# Substitutions in a minibinder against a Tardiphaga ribbon-helix-helix protein

The target is a ribbon-helix-helix domain-containing protein from Tardiphaga sp.

Target sequence: MSAVRKRSVTLGATKTSISLEDEFWDAFKSIARVRGLTTSQLVESIAADKQTSNLSSVVRIFILKCALSSEILSRPSSEDSQWL

Starting binder sequence: PSKMEILKELYKKAKGLPNKFMRTAVILQTRKLLRIVKNGGKLSPAKSAEIDEHIEVTRKIINQ

Predicted structure:
């Protein structure tokens, strides 16, 4: 797992940051892309359901939950994501 | 069982996860939480809830 880096996001009118390893951040961006959202929009949707005192942790757990439901772990049978 | 005992068991089981991303992510997060539980006798309610949610999610991942 790579080093933790700060990622800037907007939560409502407030700029904040979340601290994530590159692998978590890449997964988060992939989820946002699949849902047609920016990363800030995805963070906002996650934060709306929970307190924000531990935003990085909430995001990490969210990513694991998405991986569990196959949003990231859907096995494309090959290299190309066009196949379903 | 205590949160420490549960986290230790999950850490061991996570090493057998077949997906590299999932295995690495679970191991890293579980290790971080183990350090918190081992070093601190002062778990805030928010931190305790964080650990419980991680335990729940990790158990589902392992039992997939």
């Amino acid at each position: 797992m790579s080093a933790v880096r700060k990622r800037s996001v907007t939560l409502g009118a407030t700029k904040t940051s979340i601290s994530l390893e590159d692998e978590f951040w890449d997964a988060f961006k992939s989820i946002a892309r699949v849902r047609g959202l920016t990363t800030s929009q995805l963070v906002e949707s996650i934060a709306a359901d929970k307190q924000t005192s531990n935003l990085s942790s909430v995001v990490r757990i969210f990513i694991l939950k998405c991986a569990l439901s196959s949003e990231i772990l859907s096995r494309p049978s090959s290299e190309d994501s066009q196949w379903l | 069982p205590s949160k420490m005992e549960i986290l230790k068991e999950l850490y061991k089981k996570a090493k057998g996860l077949p997906n590299k991303f999932m295995r690495t992510a679970v191991i890293l997060q579980t290790r971080k939480l183990l350090r918190i539980v081992k070093n601190g006798g002062k778990l805030s309610p928010a931190k305790s809830a964080e650990i419980d949610e991680h335990i729940e999610v990790t158990r589902k991942i392992i039992n997939q």

All structures and effects on binding described here are computed predictions, not measurements.

## H54F

Placing H54F in the binder's third helix leaves the ranking about the same. Histidine only grazes target I61 and L64, whereas phenylalanine rests against both. The closer hydrophobic contact brings no predicted benefit, so the starting design remains the parent sequence, on which the next candidate is built.

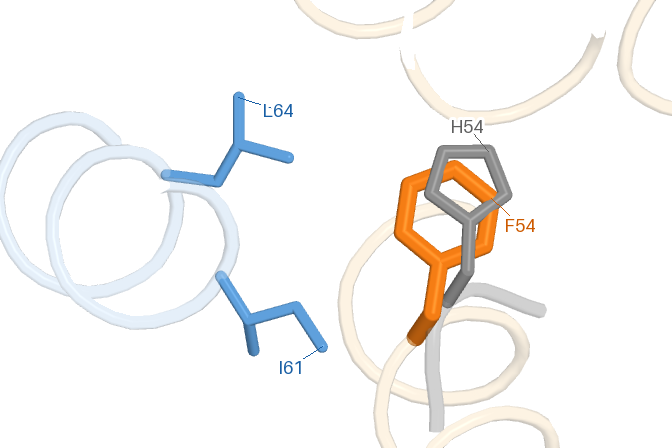
H54F beside target I61 and L64, with the old side chain in gray, the new one in orange and target residues in blue. Dashes in these pictures mark polar contacts in a single prediction; the text follows the consensus of the predictions, so the two can differ.

## V57Q

V57Q, also in helix 3, is strongly disfavored by the calculation and is dropped. The binder's valine lies against target L64 and K65, but with glutamine the complex has no reliably predicted arrangement. A polar amide is costly to bury without hydrogen-bond partners, which may explain the loss.

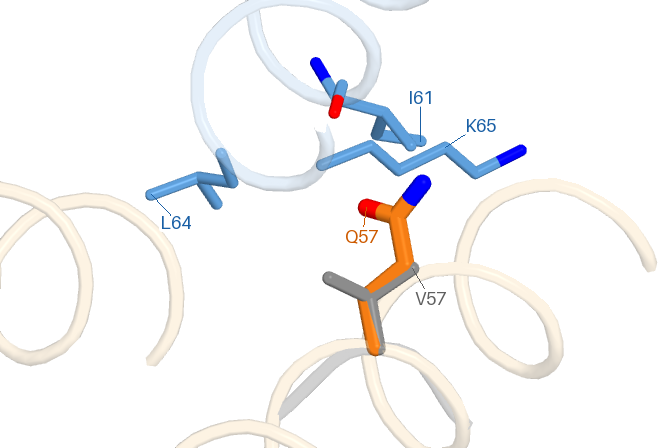
V57Q laid onto the parent's pose, with target I61, L64 and K65.

## A25S

In binder helix 2, A25S comes out level with the parent sequence and is not kept. Serine retains alanine's contact with target F24 and also meets target L64. A small hydroxyl group seems tolerable beside these nonpolar residues, without offering an advantage.

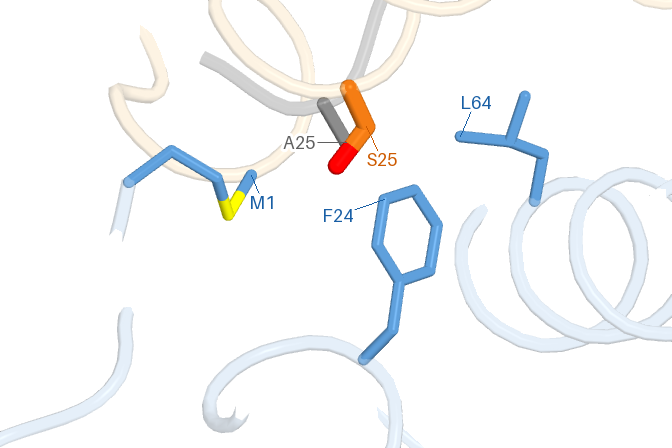
A25S with target M1, F24 and L64.

## E53K

The charge reversal E53K in helix 3 ranks worse. The binder's glutamate forms salt bridges with target K50 and K65 and leans on target I61, while the lysine candidate cannot be placed with confidence. Exchanging attraction for repulsion is the likely cause, and glutamate stays.

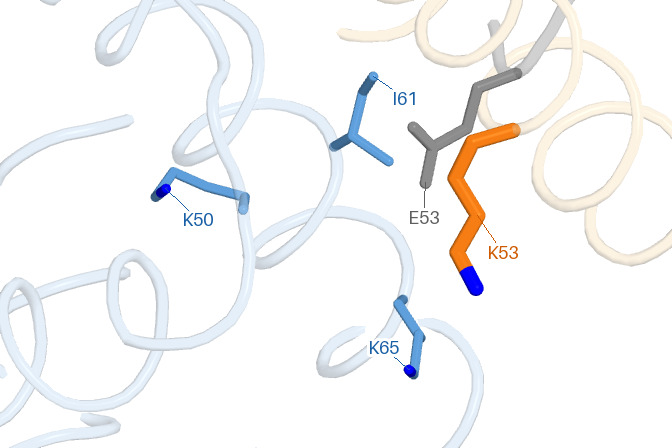
E53K with target K50, I61 and K65.

## L28N

The calculation is indifferent to L28N in helix 2. Leucine sits against target M1 and E21, which the polar asparagine scarcely reaches. The contacts do not explain why this looser fit goes unpenalized. The parent sequence is unchanged.

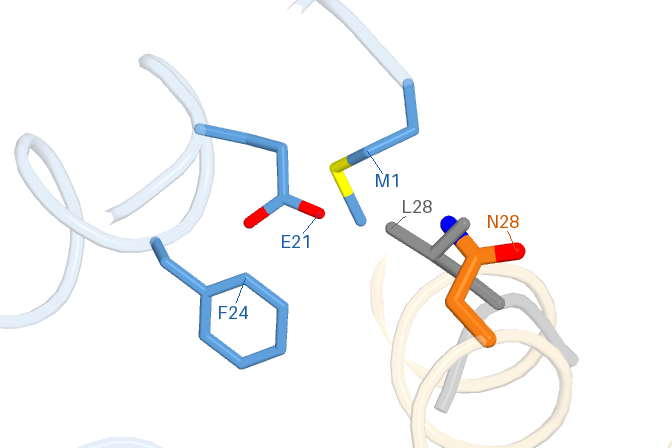
L28N with target M1, E21 and F24.

## M22K

M22K, in helix 2, comes out ahead in the prediction and enters the parent sequence. Like methionine, lysine touches target A67, plausibly through the hydrocarbon part of its side chain.

The binder also shifts: its F21 gains contact with target A67, its T24 with target E23 and its L28 with target F24, while its E53 loses the salt bridge to target K50. The benefit may come from this reseating of helix 2 more than from the substituted residue's own contact.

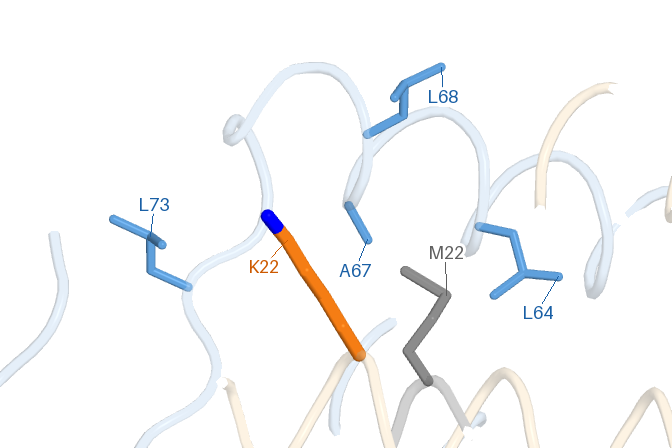
M22K with target L64, A67, L68 and L73.

## F21M/E50S

Pairing F21M in helix 2 with E50S in helix 3 puts the candidate far behind, and both are discarded. In the parent, binder F21 touches target A27, I63 and A67, and binder E50 hydrogen-bonds to target S57. No dependable pose emerges for the candidate. Losing the aromatic ring, shortening the polar side chain or both could be responsible.

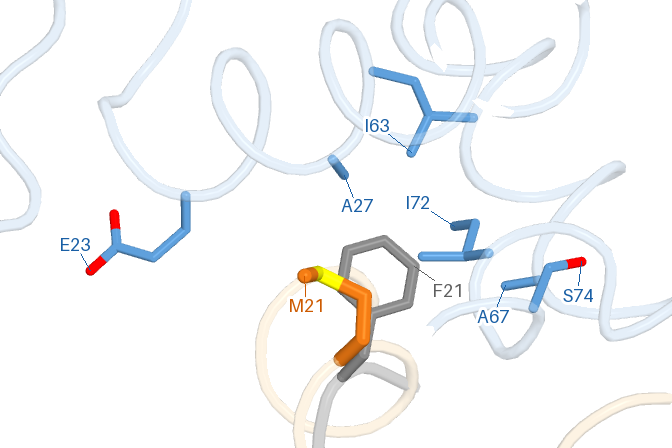
F21M with target E23, A27, I63, A67, I72 and S74.

## A25L

The calculation favors A25L, which is carried forward. Alanine at this helix 2 position reaches only target F24, while leucine extends to target E23 as well. Binder Q29 also gains contact with target F24, although binder F21 leaves target I63 and A67. Since serine made no difference on an earlier parent, added nonpolar bulk is a reasonable explanation.

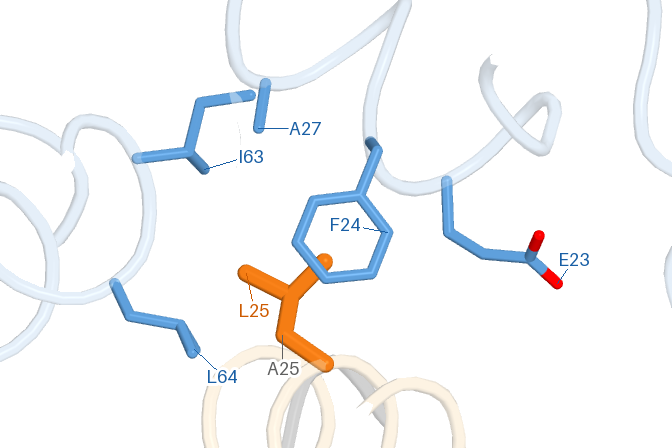
A25L with target E23, F24, A27, I63 and L64.

## P18K/N19S/F21E/Q29E

The candidate P18K/N19S/F21E/Q29E ranks better and becomes the parent sequence. In helix 2, binder Q29 touches target F24, R60 and L64 and hydrogen-bonds to the arginine. Glutamate gives up target F24, keeps target L64 and forms a salt bridge with target R60.

Binder position 21 goes from resting on target L73 to skimming target L73 and S74. In the preceding binder loop, position 18 has no stable contact before or after, and position 19 loses a faint one with target L73. Elsewhere, binder K22 gains a hydrogen bond to target S70, binder I27 and L28 pick up target M1, and binder E53 loses its packing against target K65. The new charge pair is an appealing explanation, but no substitution is tested separately.

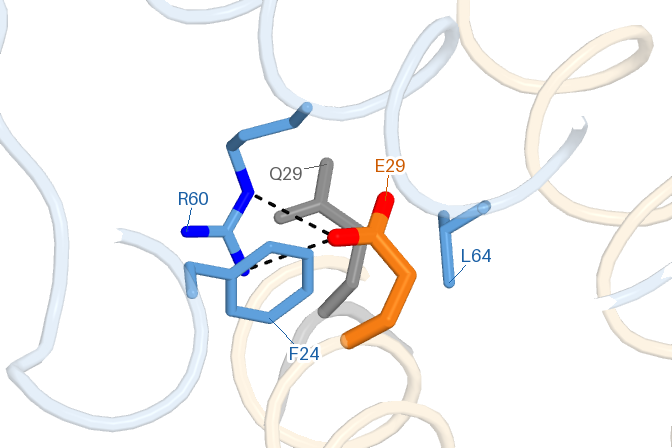
Q29E with target F24, R60 and L64.

## H54F on the updated parent sequence

This time H54F is heavily disfavored and is set aside. In the current parent, binder H54 hydrogen-bonds to target S57 and lies against target S57 and I61. Phenylalanine cannot make that bond and contacts target L64 instead.

Binder E29 also trades target L64 for target F24, while binder K22 and I27 lose target S70 and M1, respectively. A formerly neutral substitution now appears to disturb both interface helices.

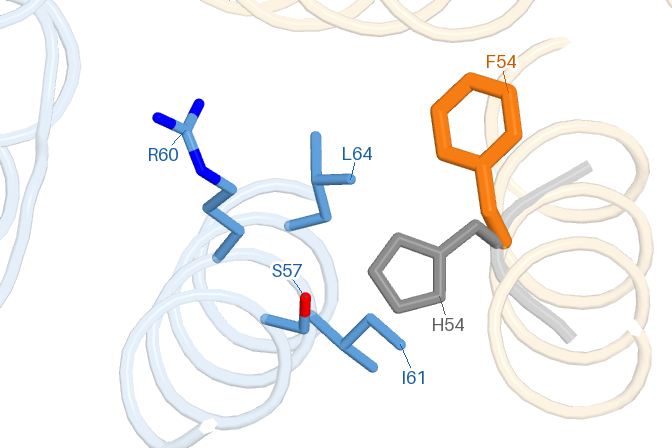
H54F with target S57, R60, I61 and L64.

## S19N

Reverting the binder loop with S19N makes no real difference to the ranking, so serine stays. Neither side chain holds a lasting contact with the target, though binder K22 gains a hydrogen bond to the backbone of target A67. This suggests that N19S contributed little to the earlier combined gain.

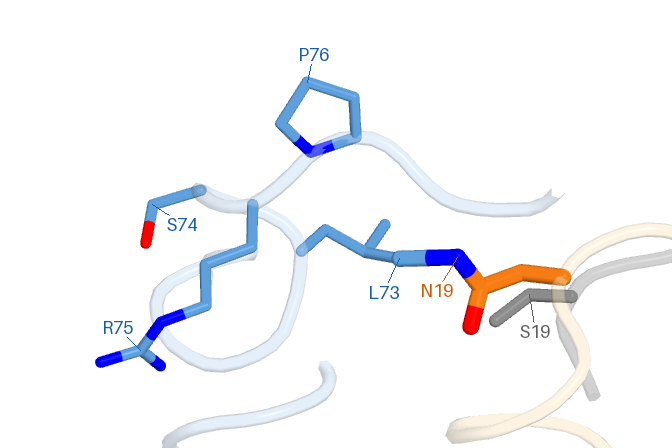
S19N with target L73, S74, R75 and P76.

## L25S/K60F

L25S/K60F, spanning helices 2 and 3, ranks far worse and is not adopted. In the parent, binder L25 covers target E23 and F24, and binder K60 lies along target L68. The candidate's placement is too uncertain to assign contacts. Removing the favored leucine probably hurts, but serine was tolerated there earlier, and the bulky ring at binder position 60 may also contribute.

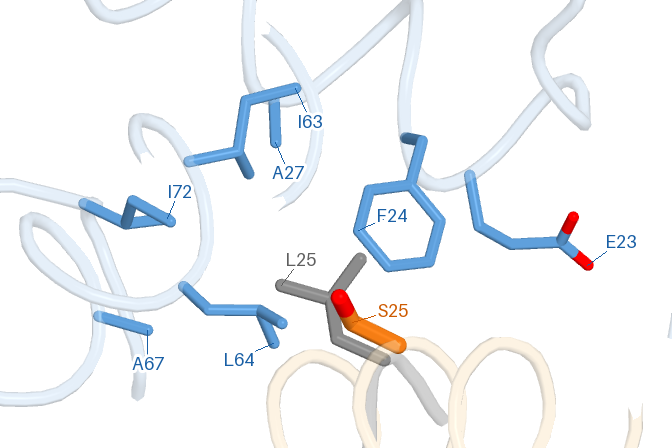
L25S laid onto the parent's pose, with target E23, F24, A27, I63, L64, A67 and I72.

## K20D/K47R/V57A/Q64L

With K20D/K47R/V57A/Q64L, the binder falls far behind in the prediction, and the parent sequence stands. Binder V57 fits against target I61, L64 and K65, whereas alanine only brushes the first two. At the binder's C terminus, Q64L keeps contact with target L68 but loses the hydrogen bond to its backbone.

Binder position 20 still has no stable partner, binder position 47 still hardly reaches target N54, and binder H54 gains a hydrogen bond to the backbone of target S57. Given the V57Q result, lost valine packing is a plausible cause, though it is not isolated here.

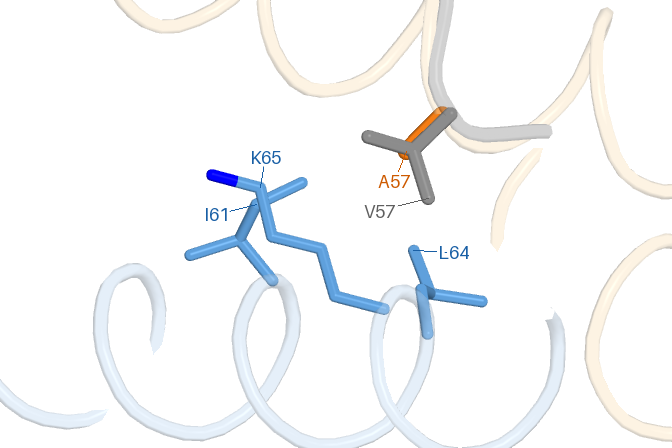
V57A with target I61, L64 and K65.

## E21D/E50Y

E21D/E50Y is disfavored by the calculation, and neither substitution is kept. In helix 2, aspartate settles against target L73, which glutamate only skims. In helix 3, tyrosine replaces the hydrogen bond to target S57 with packing against target S57 and I61.

Binder K22 loses its bond to target S70, and binder I27 and L28 leave target M1, with the leucine meeting target S2. Binder E29 gains target F24 but approaches the like-charged target E21. The lost bonds and added repulsion may outweigh the new packing.

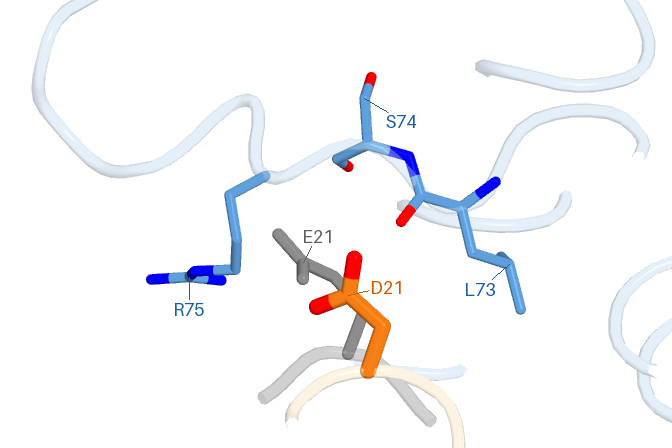
E21D with target L73, S74 and R75.

## L28F

L28F comes out behind, so helix 2 keeps its leucine. Both side chains contact target M1, E21, E23 and F24, which leaves the result unexplained by contacts alone. The larger, flat ring may fit this surface less comfortably.

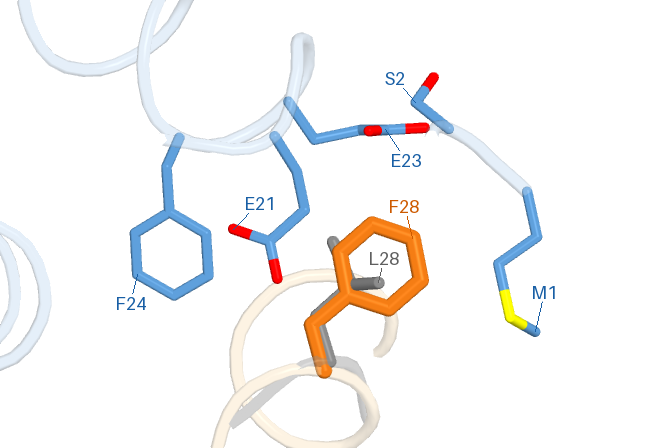
L28F with target M1, S2, E21, E23 and F24.

## H54F/T58I

Together, H54F/T58I in helix 3 rank better and are carried forward. Phenylalanine gives up histidine's hydrogen bond to target S57, but extends the packing from target S57 and I61 to target R60 and L64. Binder T58 lightly touches target L64, and isoleucine has no consistent target contact.

H54F alone was heavily disfavored on this same parent sequence, so T58I changes how the ring is accommodated. It may help position the phenylalanine from within the binder, although the target contacts do not show how, and T58I is never tested alone.

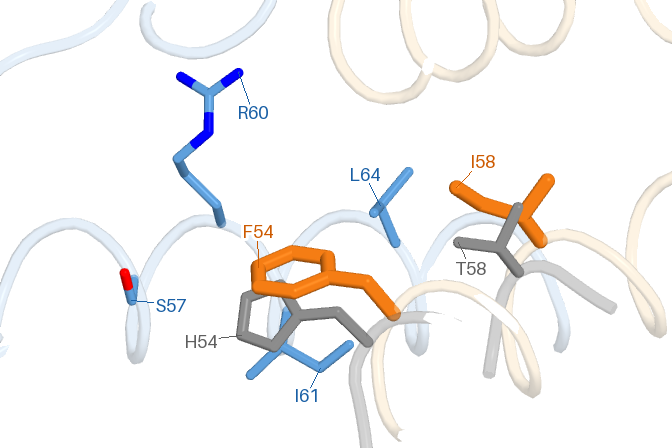
H54F/T58I with target S57, R60, I61 and L64.

## The final sequence

The best design overall carries P18K/N19S/F21E/M22K/A25L/Q29E/H54F/T58I. It ranks far better than the start, and its interface is predicted with confidence.

Final binder sequence: PSKMEILKELYKKAKGLKSKEKRTLVILETRKLLRIVKNGGKLSPAKSAEIDEFIEVIRKIINQ

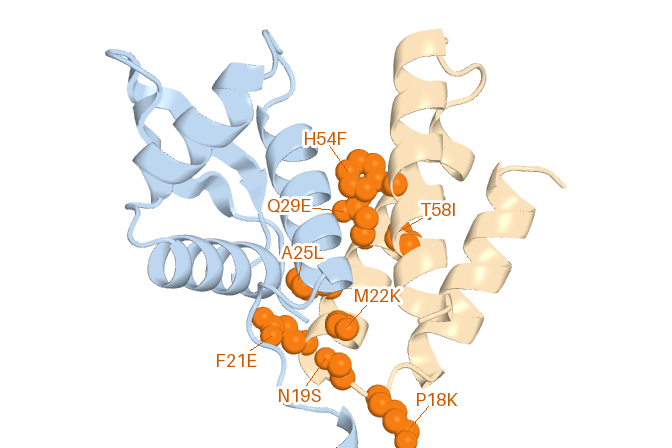
The final complex, with the target in pale blue, the binder in pale orange and side chains that differ from the start as orange spheres.

## What this target wants from a binder

The predictions favor two helices with nonpolar side chains of suitable size. On helix 2, binder T24, L25, I27 and L28 cover the patch formed by target M1, E21, E23 and F24. Leucine is preferred to alanine at binder position 25, and lysine to methionine at position 22, beside target A67. On helix 3, binder F54, V57 and I61 cover target I61, L64 and L68, with binder K60 also on target L68. The phenylalanine is favored only in company with binder I58.

Polar partners surround this packing. Binder E29 and E53 pair with target R60 and K65, respectively, binder E50 hydrogen-bonds to target N54 and S57, and binder Q64 bonds to the backbone of target L68.

In the binder, the predictions argue against glutamine at 57, lysine at 53, phenylalanine at 28, and phenylalanine at 54 without isoleucine at 58. Shrinking L25 or V57 and replacing E50 also look unfavorable, though that evidence comes only from combined substitutions.